Substitutions in a minibinder against a bacterial DUF559 protein

The target is a bacterial DUF559 domain-containing protein, or possibly one domain of it. Its binding site is mostly helical, with strand and loop residues at the margins. All structures and binding outcomes here are computed predictions, and none has been measured experimentally.

Target sequence: MQKNKVSELLSKLEKIEWVFFFTANGNQLALDWQREFKYYNYNGDIKSFHVDFYYEDETGAIKVAIECDDSSHKNRQVEDKLRDDTLKMQGIKVFRFNTKDITWNCLKCVNEVKAYIFSQKEILQRASFTRKFDETDGGQIKIRIS

Starting binder, 72 residues: MLSNELKIAIFKLFKPKVDKILKEAKEKFGEYEDEDDPDAQAAYLDYFVPRMKKVVKRNSKKFEILLKRLLQ

Here is the predicted structure of the unmutated complex.
């Protein structure tokens, strides 16, 4: 049964996640909440986990997961390595912020993520320009700005 | 792309209220930041969260409508 998205937000966000989610989205860091990821365990079973927040740019090339580490939230440490490996294999950058940093320096945390995204967009933009330049072997060079 | 722009547009409506509540919480509890006091952290969150829940509830139809378009 599909639940009301607002009701789901109100019932499932942890206190610290309220601070981060609304600070980020209010400052031009567009986040999905509780993004599910699937993986195969060693038995071949399909399993899943959720990251607290997820960002993906319009091309899908820049993928970021954000975890708000509350001490009560971290009781699943046995699976943390498998989660991290799964995200890494999918090219997803992981940020982890503790309660102190989110409480007192939330905008700084948000800006760290935005700085990473900006730097990655610059790298991809330069790589795209280099590839298009290499594709013009003695012909007219077309520069595309994205 | 479009979904990220819609998320930003939704939360632009909330930004003044988010900023106000964050400023108020910092003013009330910010002097305890350097002490790393768990009680002050809890008090900060207990100030912020209920007030943000009220903002979301007052705008729940706008929030839900826009999120439905993002989550399809």
């Amino acid at each position: 049964m599909q639940k009301n998205k607002v009701s789901e937000l109100l019932s499932k966000l942890e206190k610290i996640e309220w601070v981060f989610f609304f600070t980020a989205n209010g400052n031009q860091l567009a986040l999905d909440w509780q993004r599910e990821f699937k993986y195969y365990n060693y038995n071949g079973d399909i399993k899943s986990f959720h990251v607290d927040f997820y960002y993906e740019d319009e091309t899908g090339a820049i993928k970021v997961a954000i975890e708000c580490d509350d001490s009560s939230h971290k009781n699943r440490q046995v699976e943390d390595k498998l989660r991290d490996d799964t995200l890494k294999m999918q090219g997803i950058k992981v940020f982890r912020f503790n309660t102190k940093d989110i409480t007192w320096n939330c905008l700084k945390c948000v800006n760290e993520v935005k700085a990473y995204i900006f730097s990655q967009k610059e790298i991809l933009q330069r790589a795209s320009f280099t590839r298009k330049f290499d594709e013009t072997d003695g012909g007219q060079i077309k520069i595309r700005i994205s | 792309m479009l979904s990220n722009e819609l998320k930003i547009a939704i939360f632009k409506l909330f930004k003044p209220k988010v900023d106000k509540i964050l400023k108020e919480a910092k003013e009330k509890f910010g002097e305890y930041e350097d002490e790393d006091d768990p009680d002050a952290q809890a008090a900060y969150l207990d100030y912020f969260v209920p007030r943000m829940k009220k903002v979301v509830k007052r705008n729940s139809k706008k929030f839900e409508i826009l999120l439905k378009r993002l989550l399809q």

The site includes the target's helical residues W18, V19, F21 and F22, a second helical stretch bearing T99, K100, T103 and W104, and loop residues such as A30 and D32. The binder meets it with two helices joined by a loop. Substitutions always refer to the binder, and each mutant is made from and compared with the best design so far, initially the starting sequence.

(1) The Q41M mutant looks unchanged in predicted binding. In helix 2, glutamine rests against target T103 and W104, and the flexible, nonpolar methionine additionally reaches target T99 and K100. The wider contact brings no evident benefit, and the substitution is not kept.

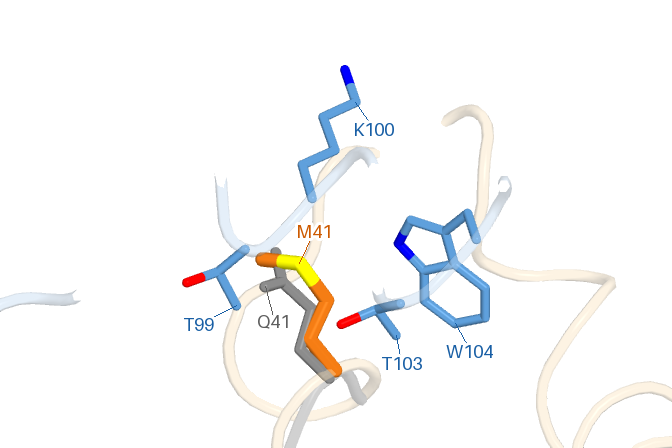
Q41M with target T99, K100, T103 and W104; in the close-ups, the old side chain is gray, the new one orange and target residues blue. Only one of the repeated predictions is pictured each time, with dashes for its possible hydrogen bonds; the text follows the consensus of the predictions, so the two can differ.

(2) If F11E, V49T and E64F go ahead, the best design so far is predicted to remain much the better binder. Originally, binder F11 lies against target F21, F22 and N25, V49 against target K15 and W18, and E64 against target V6. The mutant cannot be placed reliably. A charge beside two aromatic rings is a plausible cause, although the three effects cannot be separated.

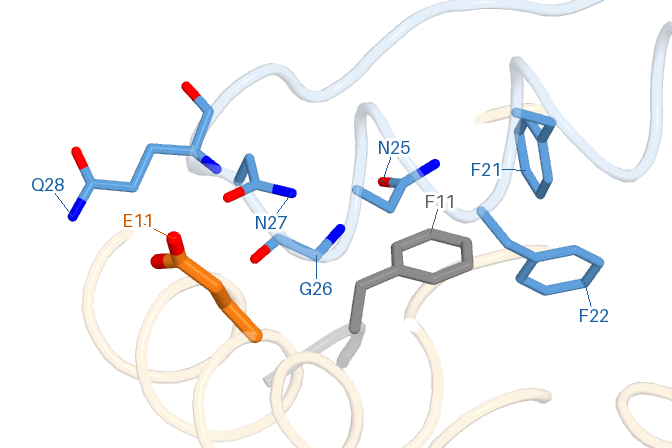
F11E with target F21, F22 and N25 to Q28.

(3) The prediction for I8Q, F48W and K53I is far weaker binding. Binder I8 normally contacts target Q28 and A30, F48 covers target W18 and V19, and K53 lies along target W18. No dependable complex emerges. Added polarity at position 8, a larger ring at 48 or a shorter, branched chain at 53 could each disturb the fit.

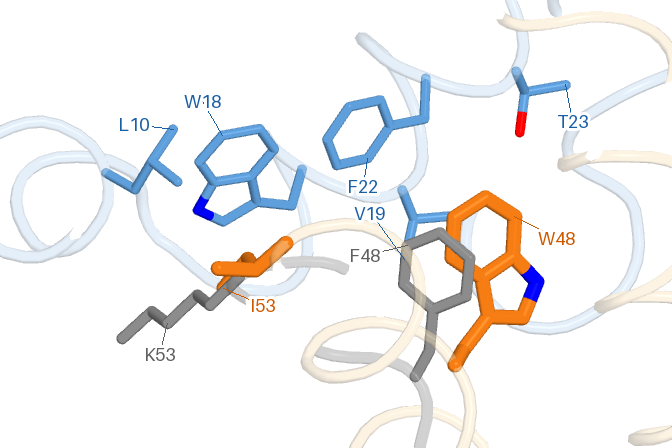
F48W and K53I with target L10, W18, V19, F22 and T23.

(4) The D36Y, Q41L, D46F mutant looks like a large step backward in predicted binding. It replaces the loop aspartate beside target K100, the glutamine on target T103 and W104, and the aspartate that forms a salt bridge with target K15. Its placement is uncertain, but removing two acids from beside target lysines may contribute.

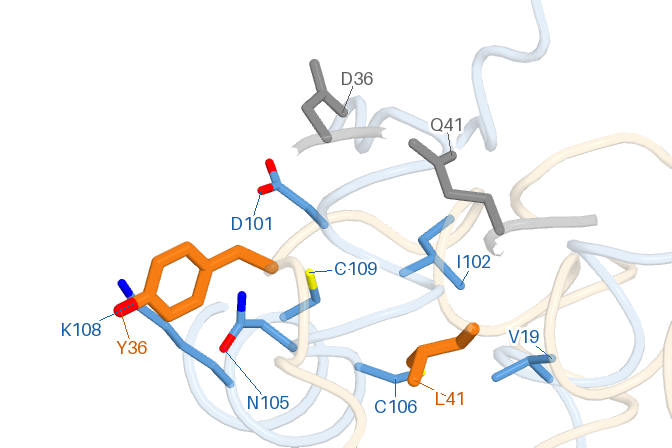
Q41L and D36Y, laid onto the earlier design's pose, with target V19, D101, I102, N105, C106, K108 and C109.

(5) If E33Q goes ahead, the best design so far is expected to be roughly matched as a binder. The glutamate in helix 1 touches target W104 and hydrogen-bonds to target N105, whereas glutamine makes no lasting contact. These interactions therefore seem dispensable. The starting sequence is retained.

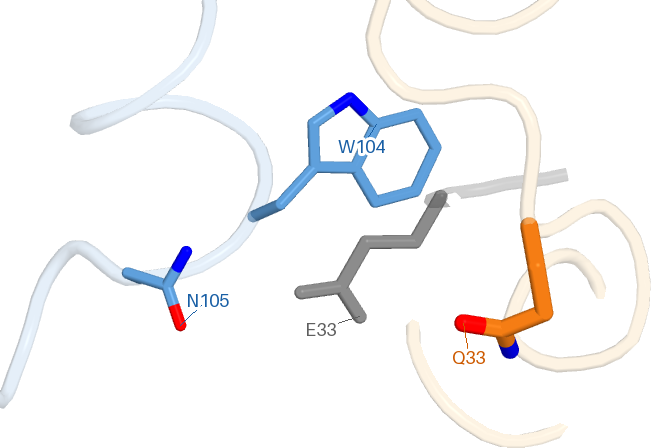
E33Q with target W104 and N105.

(6) In brief, F11Y is predicted to bind far worse. The phenylalanine in helix 1 sits against target F21, F22 and N25, and with tyrosine the model finds no convincing binding arrangement. Since the only addition is a hydroxyl group, this position probably has little room for extra length or for a polar group lacking a partner.

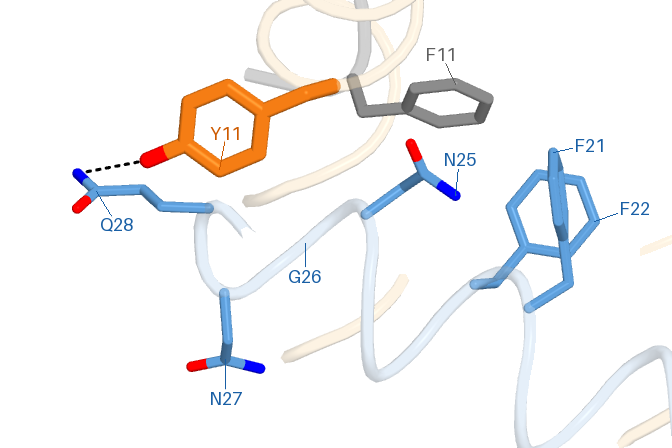
F11Y with target F21, F22 and N25 to Q28.

(7) The D36E, V56R, L71F mutant looks like a major setback for predicted binding. Before substitution, binder D36 touches target K100, V56 nestles against target L10, W18 and F22, and L71 touches target K5. The new contacts cannot be assigned with confidence. A long, charged arginine in valine's hydrophobic setting is the likeliest problem, though it is not tested alone.

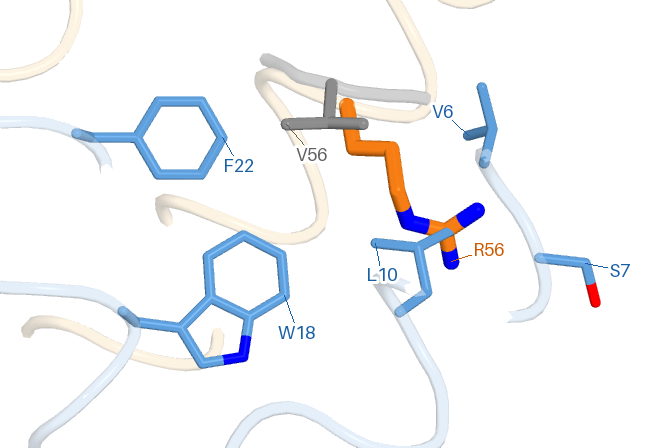
V56R, laid onto the earlier design's pose, with target V6, S7, L10, W18 and F22.

(8) If K15V goes ahead, the best design so far is predicted to stay the better binder. The binder's lysine in helix 1 hydrogen-bonds to target N27, while the short, nonpolar valine only leans on target G26. Elsewhere, binder D36 gains a salt bridge and E35 a contact with target K100, and binder E33 loses its bond to target N105. The lysine's reach and hydrogen bond probably matter, and valine also suits helices less well.

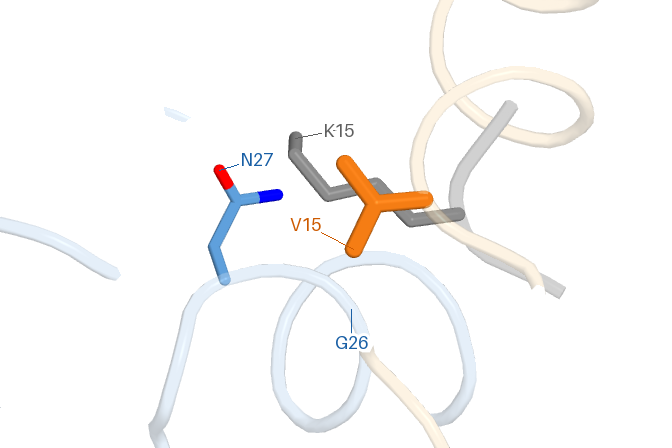
K15V with target G26 and N27.

(9) The prediction for V18Y, K26M and L67D is much poorer binding. Binder V18 originally touches target F22, K26 hydrogen-bonds to the backbone of target W104, and L67 has no persistent target contact. The mutant has no trustworthy pose. Crowding by tyrosine, loss of the hydrogen bond and destabilization of helix 2 by aspartate are all possible.

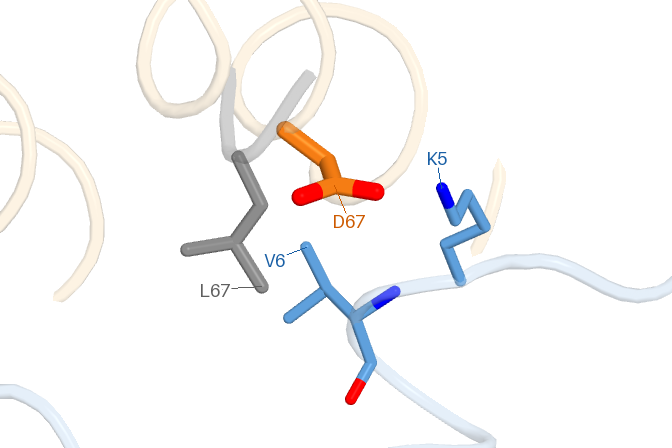
L67D with target K5 and V6.

(10) The D36N mutant looks about level in predicted binding. The loop aspartate lies against target K100, and asparagine hydrogen-bonds to it. Binder E35, Y44 and F48 pick up contacts with target W104, V19 and F22, respectively, while binder K26 loses its hydrogen bond and E33 its target contacts. A negative charge seems unnecessary at position 36, but the substitution is not adopted.

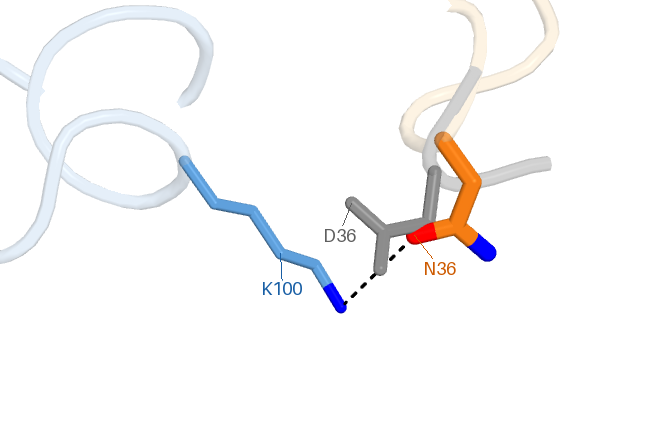
D36N with target K100.

(11) If M52F goes ahead, the best design so far is expected to remain the stronger binder. Both side chains, projecting from helix 2, contact target W18 and F22. Binder D36 gains a salt bridge with target K100, and binder E33 loses its bond to target N105. The contacts offer no clear explanation, but flexible methionine may fit these two rings better than rigid phenylalanine does.

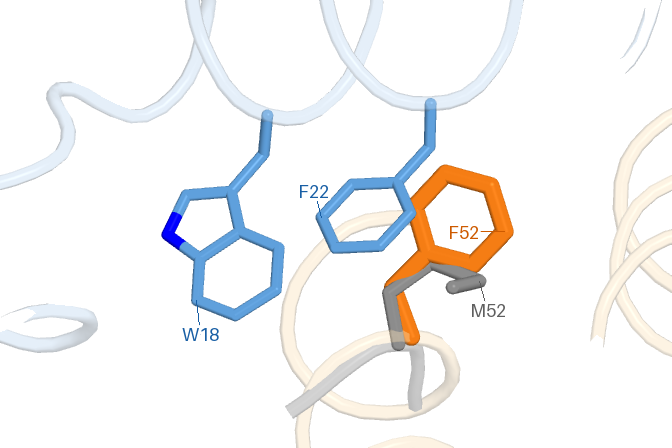
M52F with target W18 and F22.

(12) In brief, L66I is predicted to bind better. Neither leucine nor isoleucine at this position, late in helix 2, contacts the target consistently, so direct contacts do not explain the gain. The altered branching might adjust how the helix sits. L66I is carried forward, and this mutant becomes the best design so far.

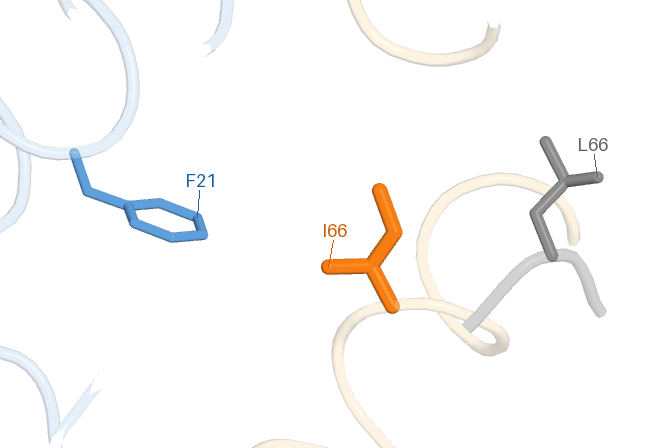
L66I with target F21, with the old binder laid onto the new pose.

(13) The I8A, D19Q, L71N mutant looks like a step backward in predicted binding. Binder position 8 loses its contact with target Q28, position 19 loses a faint one with target N27, and position 71 leaves target L9 to graze target K5. Binder E64 gains contacts with target N4 and K5, but binder N4 releases target A30 and E56, and the salt bridge from binder K7 to target D32 breaks. This suggests a looser hold at the start of helix 1, without identifying the substitution responsible.

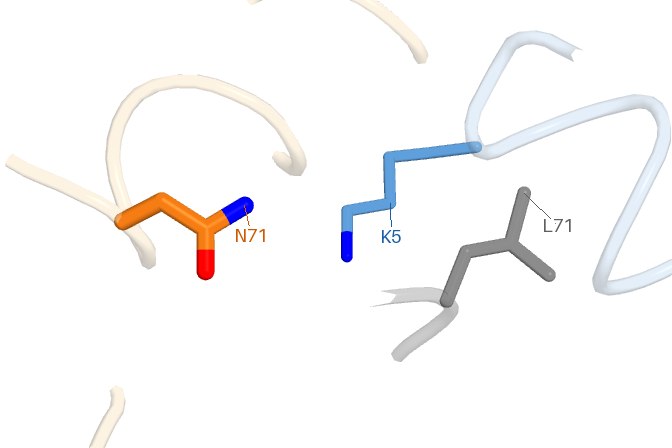
L71N with target K5, with the old binder laid onto the new pose.

(14) If F11G, Y44H and F48W go ahead, the best design so far is predicted to remain by far the better binder. Glycine gives up target F21 and F22 and only brushes target N25 and G26. Histidine stays on target T103 and W104 but lacks tyrosine's hydrogen bond to the T103 backbone. Tryptophan keeps target W18 and V19 and adds F22, which binder F14 also reaches. Losing the ring at position 11 probably outweighs these additions, although the effects are not isolated.

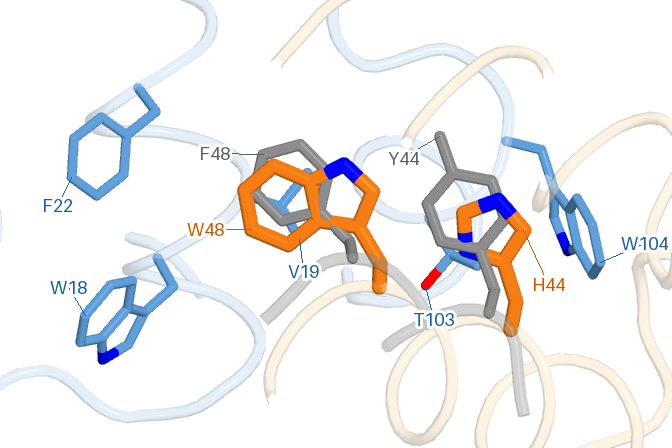
F48W and Y44H with target W18, V19, F22, T103 and W104.

(15) The prediction for F11Q, D36L and V56I is far weaker binding. The replaced residues contact target F21, F22 and N25 (binder F11), target K100 (binder D36), and target W18 and F22 (binder V56). The resulting complex is too uncertain to interpret. The outcome fits the other replacements of F11 and says little about leucine or isoleucine individually.

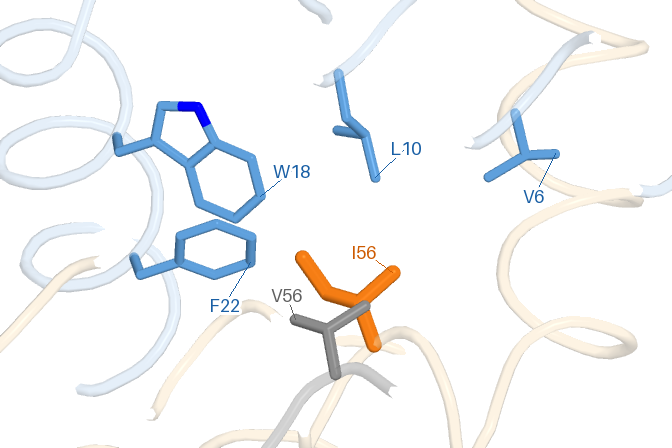
V56I with target V6, L10, W18 and F22.

(16) The V18T, Q41M, E64D mutant looks like an improvement in predicted binding. Threonine, similar in shape to valine, preserves the contact with target F22. Methionine again extends from target T103 and W104 to T99 and K100, and aspartate grazes target V6 as well as the K5 that glutamate brushed. Binder F29 leaves target W104, and binder E33 loses its bond to target N105. Q41M alone was neutral in the starting sequence, so the gain cannot simply be assigned to it. All three substitutions are carried forward.

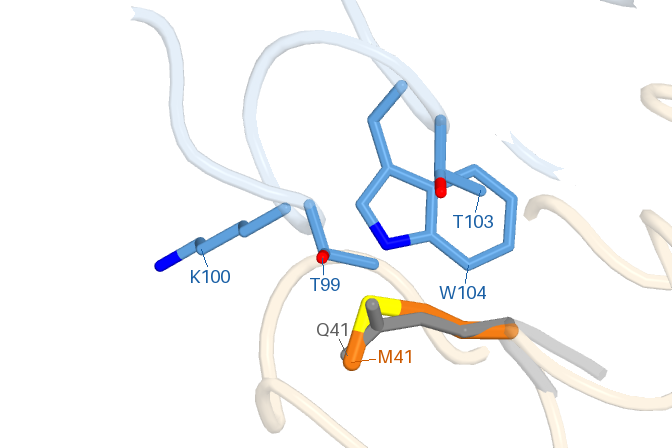
Q41M with target T99, K100, T103 and W104.

(17) If L67I goes ahead, the best design so far is expected to be about equalled as a binder. In this background, the leucine in helix 2 rests on target V6, whereas isoleucine only skims target L10. This edge of the interface seems to tolerate either nonpolar shape. Leucine is retained.

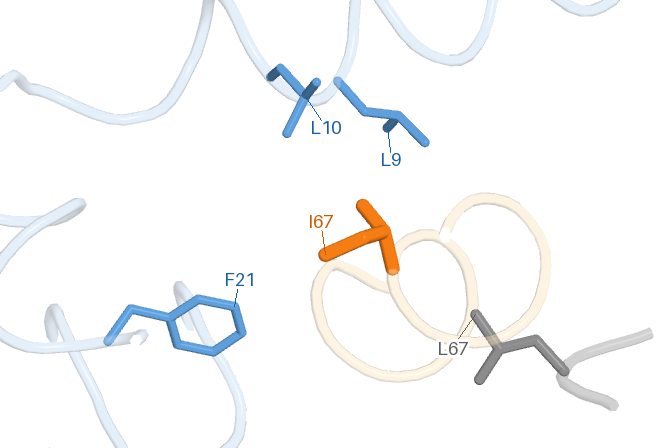
L67I with target L9, L10 and F21, with the old binder laid onto the new pose.

(18) In brief, N4K is predicted to bind worse. Near the start of helix 1, lysine keeps asparagine's contact with target A30 and its hydrogen bond to the target E56 backbone, and adds target Y55. Binder I8 loses target A30, while binder E33 regains its bond to target N105. The longer chain may nudge helix 1 out of place, but the contacts leave the cause unclear. Asparagine is retained.

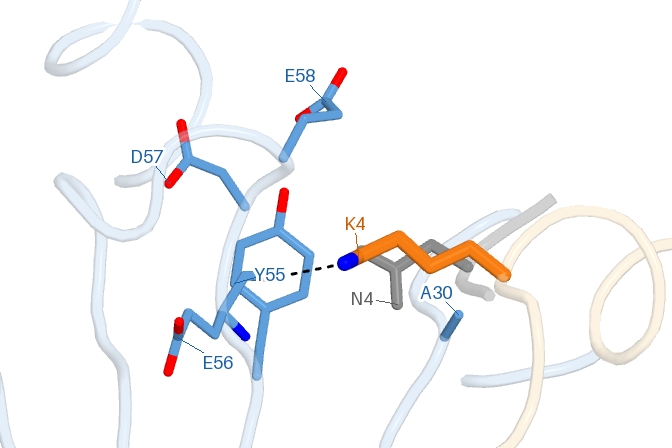
N4K with target A30, Y55, E56, D57 and E58.

The best design overall is mutant 16, which carries V18T, Q41M, E64D and L66I. It has a confidently modelled interface and is predicted to bind far better than the starting design.

Final sequence: MLSNELKIAIFKLFKPKTDKILKEAKEKFGEYEDEDDPDAMAAYLDYFVPRMKKVVKRNSKKFDIILKRLLQ

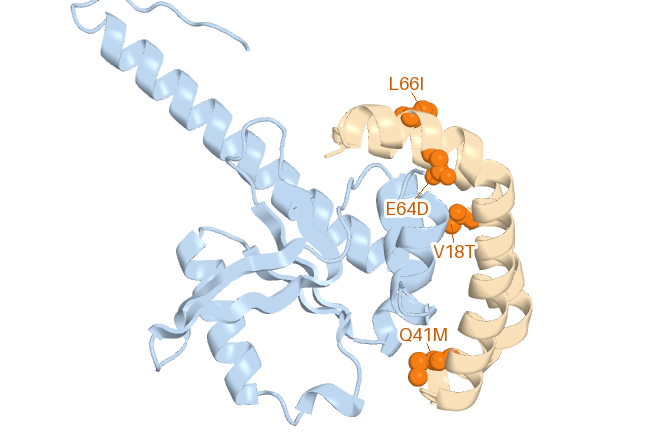
The final complex, with the target pale blue, the binder pale orange and side chains that differ from the start as orange spheres.

The predictions favor a closely fitted, largely nonpolar surface over target W18, V19, F21 and F22. The clearest preference is for phenylalanine at binder position 11, where even tyrosine fares much worse. Methionine is preferred to phenylalanine at binder position 52. Binder F48, V49 and V56 complete this surface, and small valine or threonine fits position 18, although these positions are varied only in combinations.

Around this core, the predictions favor lysine over valine at binder position 15, facing target N27, and asparagine over lysine at position 4. The best design also keeps salt bridges from binder K7 to target D32 and from binder D46 to target K15, and covers target T103 and W104 with binder M41 and Y44. Isoleucine is favored at binder position 66 despite making no steady contact, while positions 33, 36 and 67 accept conservative changes. The changes to avoid are replacing binder F11 and, more tentatively, bringing charge or extra bulk against the target's aromatic patch. Additional contacts alone do not reliably improve predicted binding.